Interviewer: The target is a flavodoxin domain-containing protein: MTSQSNHIDQPDSKKSEEGTPSILILYASEMGNTQDIAQKMAEGIRAGGVTPKVKDAFGATADEITDYDAFLFGSGTTGDGELPDEAQDIYDDLDALDLKGVPCAVFGAGDTSYELYCEAVNTIHKKLDDLGADLILPDFKVDFSMSPEEEKQARKLGKQFAEKVRDRMKQSR

The starting minibinder is: MKGFNPGEKAEYRRLVAEVQAMLAVLEPLAKKAGNKDVSKIVRRFKRQLKRDDLSLFMLYKHRQVTAEKIAEVREELA

In silico complex, binder last:
Amino acid sequence: MTSQSNHIDQPDSKKSEEGTPSILILYASEMGNTQDIAQKMAEGIRAGGVTPKVKDAFGATADEITDYDAFLFGSGTTGDGELPDEAQDIYDDLDALDLKGVPCAVFGAGDTSYELYCEAVNTIHKKLDDLGADLILPDFKVDFSMSPEEEKQARKLGKQFAEKVRDRMKQSR
Amino acid sequence: MKGFNPGEKAEYRRLVAEVQAMLAVLEPLAKKAGNKDVSKIVRRFKRQLKRDDLSLFMLYKHRQVTAEKIAEVREELA
């Protein structure tokens, strides 16, 4: 009798026997371009073995970030270089969260004809860095909408994000 | 409402009033459910609706999301 040995035949516990990380993609998008980036990042994260939660910042709060192991925050930029209202609300509330060491990344669509191209991305990046979050990818910035090559890059970055988060979780155990 | 024709101004005012009425329904439901996230959304939308520079598209989005939150909180309370 091997009652101390719990040999459980669970197909879903094979190579992914480690806990699967939870990943949030939070985006603020007025015209859909930043939302398109979020969707391509999500495709990449799925290719990395993680099903992310993709959520529009319009109906979300910063507190929801704490429900996840890692997150991406995407925002478009207004014509004067500022964040959309819903992104600004979340940005302001980040100060109340403990984000030290939390894996994250920033992305967004902008307009290269403005001096403040994708400034919302830079603003969010600086805030997260100041809070001690772990920015594990380069920022991903797109002029208006993605080209096919940029879609391929967004998927690649999403896969890398999932892989880096999984690796970090193994190391922190 | 800058740049709106009279029909668009009327629809703007109608949508604002409609969303305000929906938020008045949602707010006590969120409090009864103890749903702090939805309570924050109510405060945000109330603040945003005081602006006069929202597009009709954004007002429709306010309506859609507020309806979704009402349904969510009612299910939590059921």
């Amino acid at each position: 009798m091997t009652s101390q040995s719990n040999h459980i035949d669970q197909p879903d516990s094979k190579k992914s026997e480690e806990g699967t990380p939870s990943i949030l993609i939070l985006y603020a998008s007025e015209m859909g371009n930043t939302q398109d980036i979020a969707q391509k990042m999500a495709e990449g994260i799925r290719a990395g073995g993680v099903t992310p939660k993709v959520k529009d910042a319009f109906g979300a709060t910063a507190d929801e970030i704490t429900d996840y192991d890692a997150f991406l925050f995407g925002s478009g930029t207004t014509g004067d270089g500022e964040l959309p209202d819903e992104a600004q609300d979340i940005y302001d509330d980040l100060d109340a969260l403990d984000l030290k060491g939390v894996p994250c990344a920033v992305f967004g669509a902008g307009d290269t004809s403005y001096e403040l191209y994708c400034e919302a991305v830079n603003t969010i990046h600086k805030k997260l860095d100041d809070l001690g979050a772990d920015l594990i990818l380069p920022d991903f910035k797109v002029d208006f909408s993605m080209s096919p090559e940029e879609e391929k890059q967004a998927r690649k970055l999403g896969k890398q994000f999932a892989e880096k988060v999984r690796d970090r979780m193994k190391q922190s155990r | 409402m800058k740049g709106f024709n009279p029909g668009e101004k009327a629809e703007y005012r109608r949508l604002v009033a409609e969303v305000q009425a929906m938020l008045a329904v949602l707010e006590p439901l969120a409090k009864k459910a103890g749903n702090k996230d939805v309570s924050k959304i109510v405060r945000r939308f109330k603040r945003q609706l005081k602006r006069d520079d929202l597009s009709l598209f954004m007002l429709y989005k306010h309506r859609q999301v507020t309806a979704e939150k009402i349904a969510e909180v009612r299910e939590e309370l059921a």

All structures and binding effects here are computed predictions, not experimental findings.

What happens with K61F?

Designer: It ranks far worse than the start, our reference. Binder K61 forms a salt bridge with target D56 and rests against target F58. With phenylalanine there is no reliable pose, possibly because a neutral ring cannot replace that charge pair.

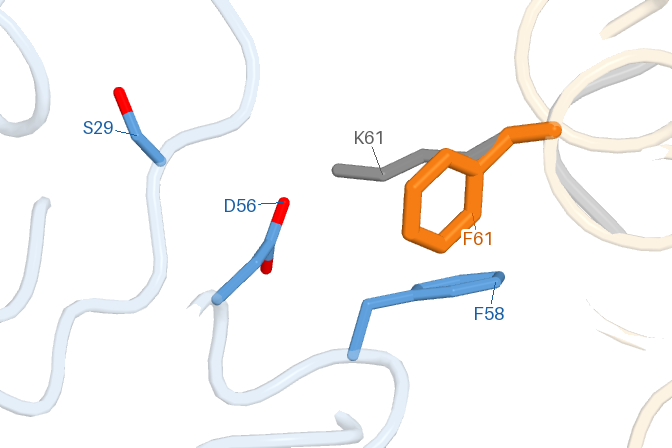
K61F overlaid on the earlier pose, with the old side chain gray, the new one orange, and target S29, D56 and F58 blue. The close-ups each come from a single predicted structure, whose polar contacts are dashed; the discussion ignores those that don't recur across predictions.

Interviewer: And R51H, in a binder loop?

Designer: The ranking hardly moves, so the reference stays. Histidine gives up the salt bridge to target D85, which suggests that bridge is dispensable here.

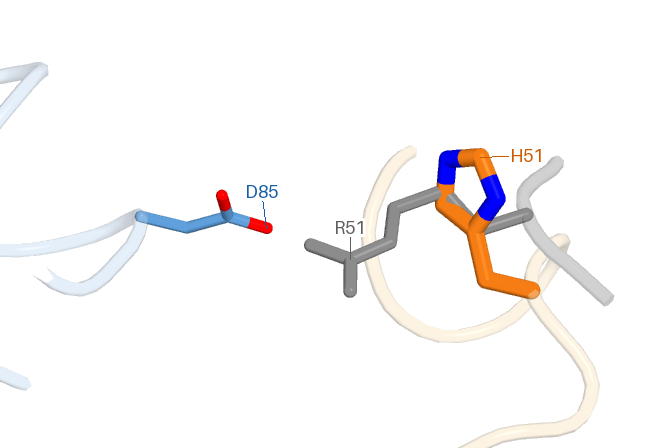
R51H beside target D85.

Interviewer: What about I41A+F45R+H62M?

Designer: That is predicted to impair binding severely. Binder I41 lies against target G59, A60 and T61, while binder F45 and H62 contact target F58. The variant cannot be placed confidently. Lost nonpolar packing is a plausible cause, though no single swap can be blamed.

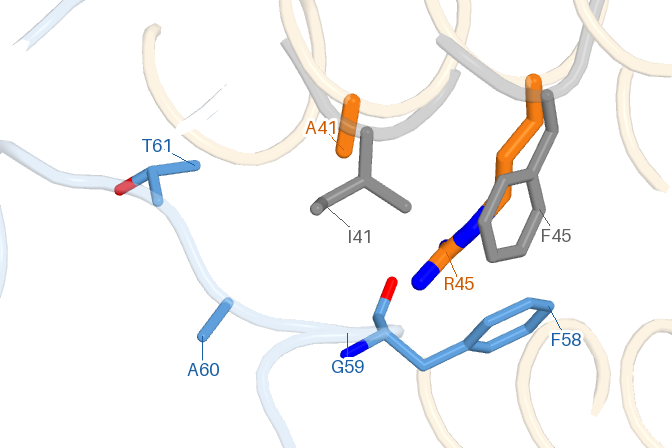
I41A+F45R overlaid on the earlier pose, near target F58 to T61.

Interviewer: How does F45I+K61T+K69Y fare?

Designer: It ranks far worse, with no dependable pose. It replaces two neighbors of target F58, along with the groups that bond to target D56 and the target G59 backbone. Any of these may matter.

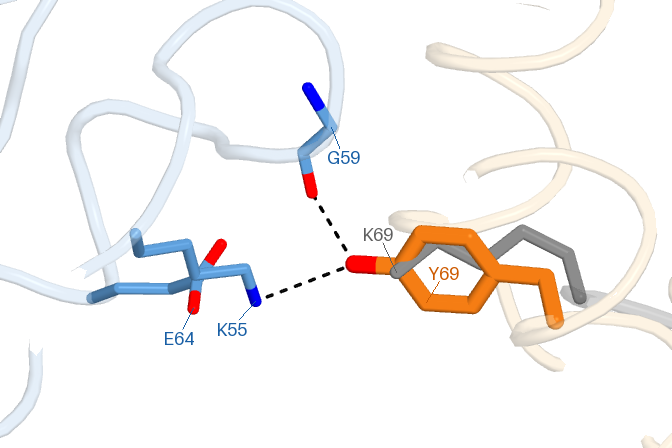
K69Y near target K55, G59 and E64.

Interviewer: And K61R+H62M+V65T?

Designer: This step ranks about level and is not kept. Binder R61 preserves the bridge to target D56 and adds a hydrogen bond to the target S29 backbone. Binder R61 and M62 still meet target F58, though T65 only grazes it. Gains and losses may cancel.

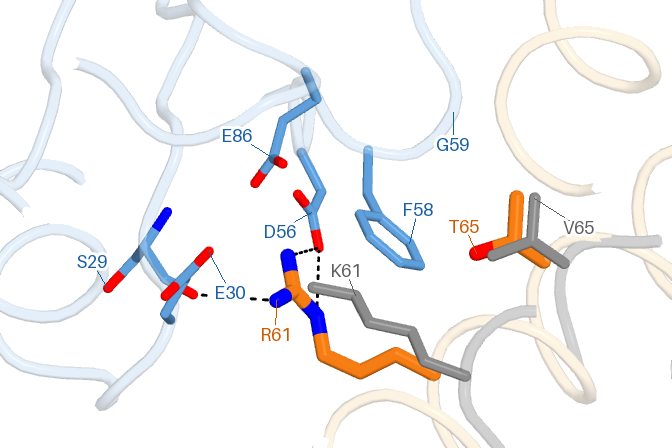
K61R+V65T with target S29, D56, F58 and G59.

Interviewer: What does R44K+K61R+K69Y do?

Designer: It ranks far worse, and the pose becomes uncertain. Binder R44, on helix 2, hydrogen-bonds to the backbone of target A57, F58 and A60 and pairs with target D89. Lysine keeps the charge but probably cannot reproduce that network, although the swap is not isolated.

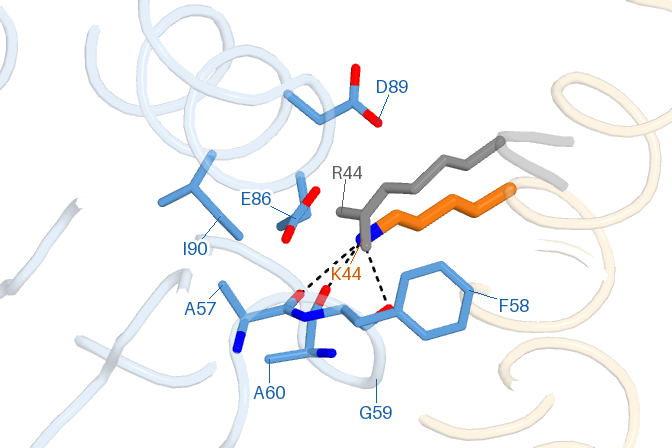
R44K with target A57, F58, A60 and D89.

Interviewer: And R44H+F45Q+M58F?

Designer: These are predicted to impair binding greatly, leaving no convincing pose. The arginine is gone, and binder positions 45 and 58, both against target F58, change too. Polar and nonpolar contacts may suffer together.

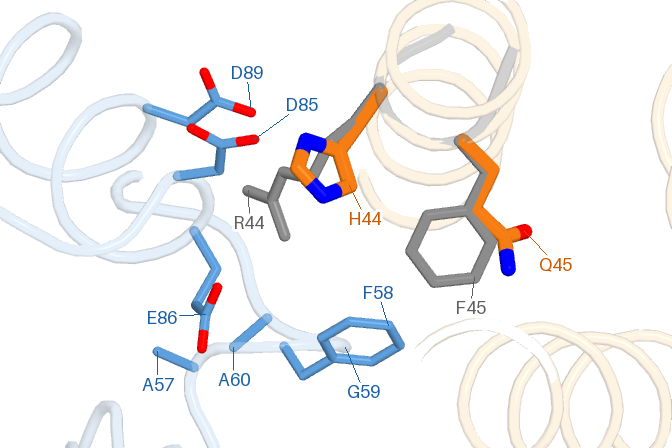
R44H+F45Q overlaid on the earlier pose, near target A57, F58, A60 and D89.

Interviewer: What about D37S, on helix 2?

Designer: It ranks far better and becomes the reference. Binder D37 hydrogen-bonds to target T61 but sits near the negative charge of target D63. Serine keeps the bond and presumably relieves the repulsion. Binder Q48 also gains a hydrogen bond to target D85.

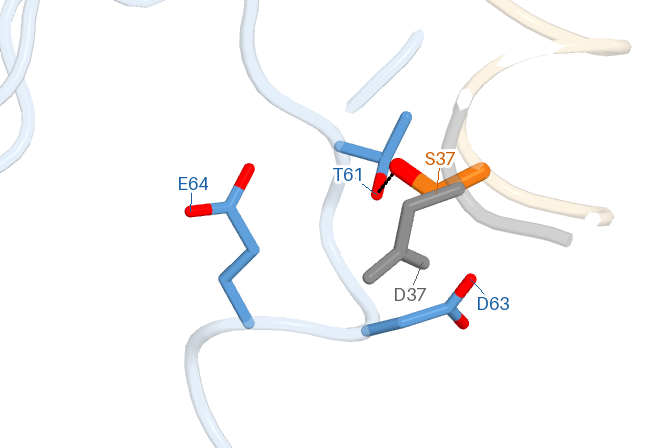
D37S with target T61, D63 and E64.

Interviewer: How about Q48V+F57Q+K69F?

Designer: The set is predicted to improve binding, and all three carry forward. Binder V48 trades the hydrogen bond for packing against target F58 and D85. Binder Q57 newly brushes target E30 and M31. At binder position 69, phenylalanine removes a positive charge near target K55 but only skims target G59, losing the backbone bond. Other contacts rearrange, so the credit cannot be divided.

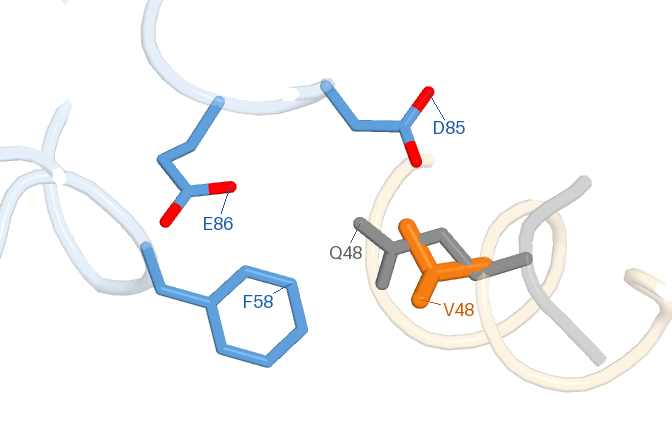
Q48V with target F58, D85 and E86.

Interviewer: And R51D+Q64A+F69D?

Designer: That ranks far worse than the new reference, and the pose shifts. The binder's R51 bridge to target D85 and F69 contact with target G59 vanish, while position 64 has no lasting contact either way. Added negative charge probably suits this acidic surface poorly.

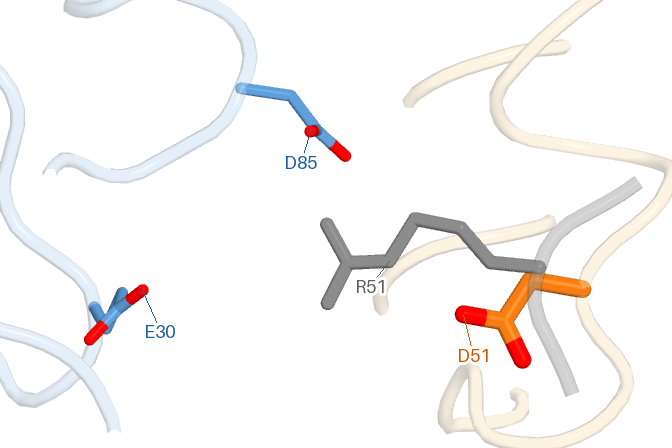
R51D with target E30 and D85.

Interviewer: What does E68S do, on helix 3?

Designer: It ranks worse. Neither side chain holds a target contact, and contacts elsewhere are both gained and lost, so they offer no clear explanation.

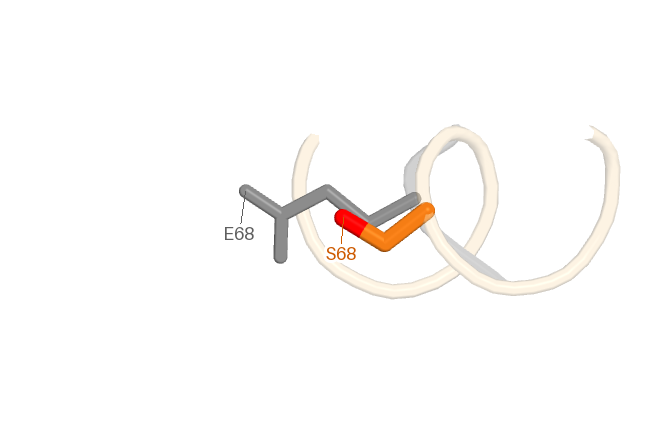
E68S with the old binder overlaid on the new pose and no target residue close enough to draw.

Interviewer: What about K40D+I41L+E68L?

Designer: It is predicted to impair binding sharply, with no trustworthy pose. In the reference, binder K40 pairs with target D93, which aspartate would likely repel. Leucine may also fit target G59 to T61 less well than binder I41, but the effects are entangled.

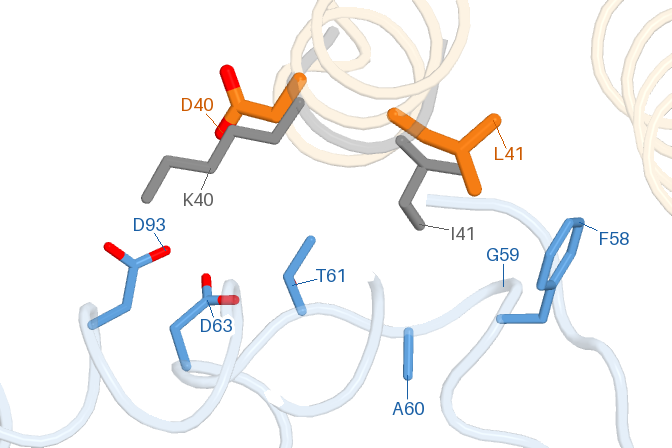
K40D+I41L with target G59, A60, T61 and D93.

Interviewer: And I41Q+F45V+R47E?

Designer: It ranks far worse, and no pose is secure. The swaps make a packing residue polar, shrink a neighbor of target F58 and reverse the charge facing target D89. Each could contribute.

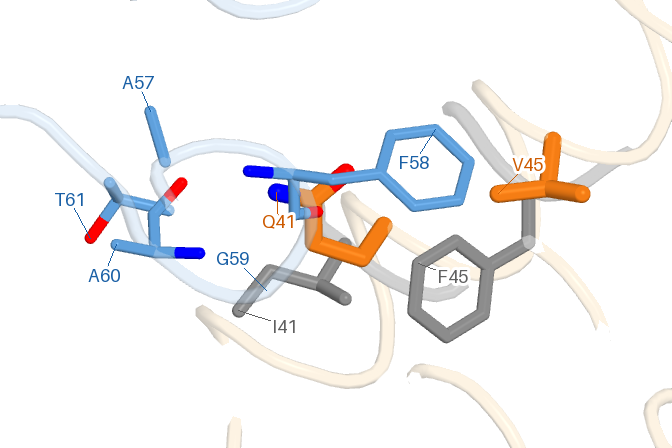
I41Q+F45V overlaid on the earlier pose, near target A57 to T61.

Interviewer: How does F69T fare?

Designer: On its own, it ranks far worse. The light touch on target G59 disappears, and the binder also loses I41 packing against target A60 and T61 and the S37 bond to target D63. The large ring may help seat its neighbors.

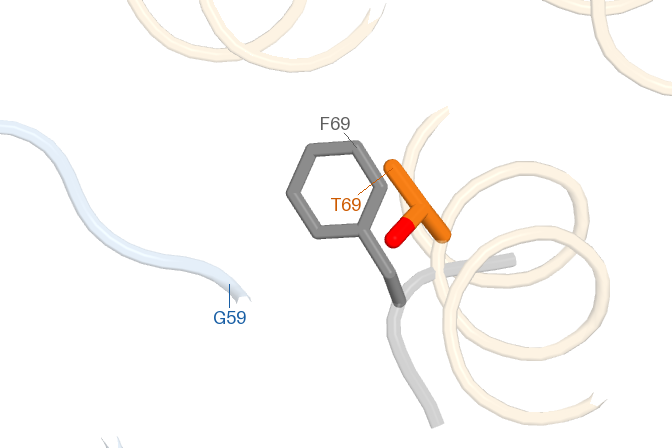
F69T near target G59.

Interviewer: And R51D alone?

Designer: It is predicted to impair binding. The bridge to target D85 goes. Histidine loses it without penalty in the starting design, so repulsion from the new negative charge may be the difference, though the backgrounds differ too.

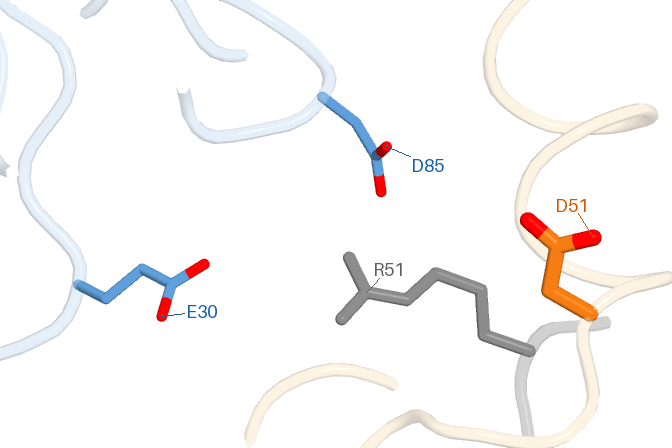
R51D beside target E30 and D85.

Interviewer: What about R44L+H62M+E68Y?

Designer: This step ranks far worse and yields no reliable pose. Leucine cannot make the hydrogen bonds or salt bridge of binder R44. That is my main suspect, since H62M is tolerated in an earlier combination, but the other swaps may contribute.

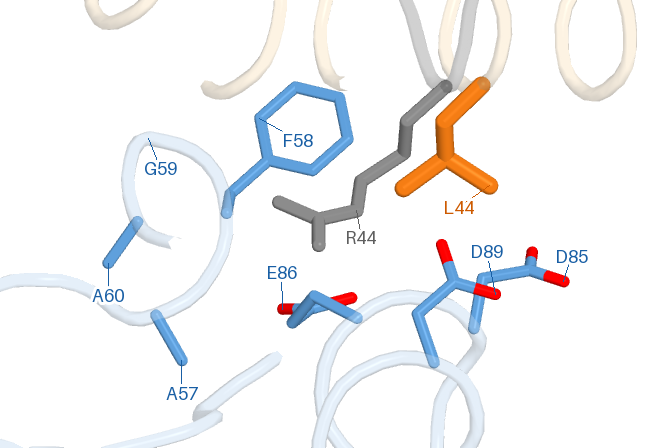
R44L overlaid on the earlier pose, near target A57, F58, A60 and D89.

Interviewer: And S37D+R47I+E72L?

Designer: Together they are predicted to impair binding heavily. Aspartate returns beside target D63, and the serine's hydrogen bonds to target T61 and D63 go. The binder also loses salt bridges from R47 to target D89 and from E72 to target K55. All three plausibly worsen the charge match.

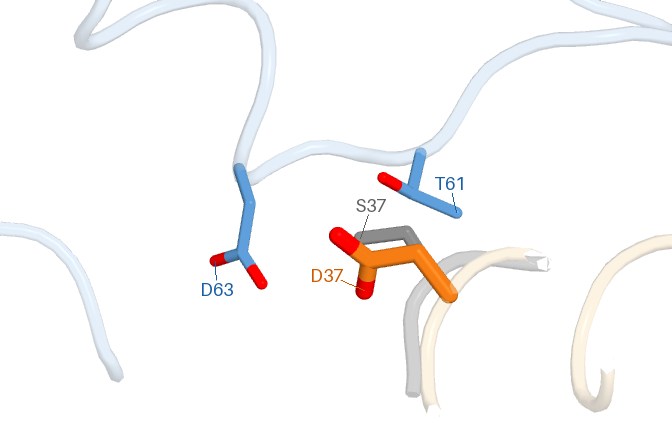
S37D with target T61 and D63.

Interviewer: What does G34K+S39D+K61R do?

Designer: It ranks better and becomes the reference. Binder positions 34 and 39 have no persistent target contact before or after. Like the lysine, binder R61 pairs with target D56 and E86 and leans on target F58, but it lacks the lysine's bond to the target S29 backbone. These contacts do not explain the gain.

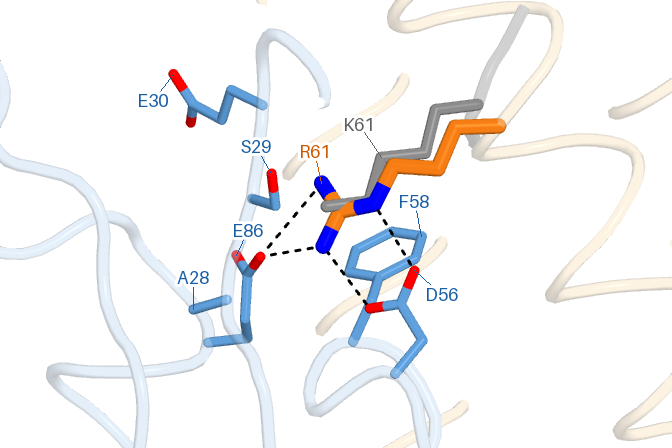
K61R with target S29, D56, F58 and E86.

Interviewer: Which design comes out on top?

Designer: The one carrying G34K+D37S+S39D+Q48V+F57Q+K61R+K69F, which ranks far better than the start and has a confidently predicted interface: MKGFNPGEKAEYRRLVAEVQAMLAVLEPLAKKAKNKSVDKIVRRFKRVLKRDDLSLQMLYRHRQVTAEFIAEVREELA

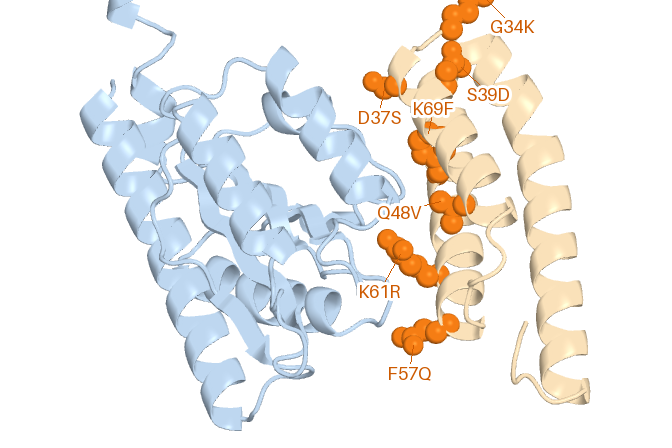
The whole final complex, with the target pale blue, the binder pale orange and side chains that differ from the start as orange spheres.

Interviewer: So what does this target want from a binder?

Designer: The predictions favor enclosing target F58 with binder F45, V48, H62 and V65, while nonpolar I41 covers the adjoining target loop. Around that patch, they favor positive binder side chains facing the target's acids: K40, R47, R51, lysine or arginine at 61, and R44, which also bonds to the target backbone. At the edges, they prefer a small, neutral hydrogen bonder at binder position 37, phenylalanine over threonine at 69, and keeping E68 and E72, the latter opposite target K55.

They disfavor aspartate at binder positions 37 and 51, and phenylalanine at 61. Replacing binder I41, R44 or F45 also looks risky, though that evidence comes only from combined swaps.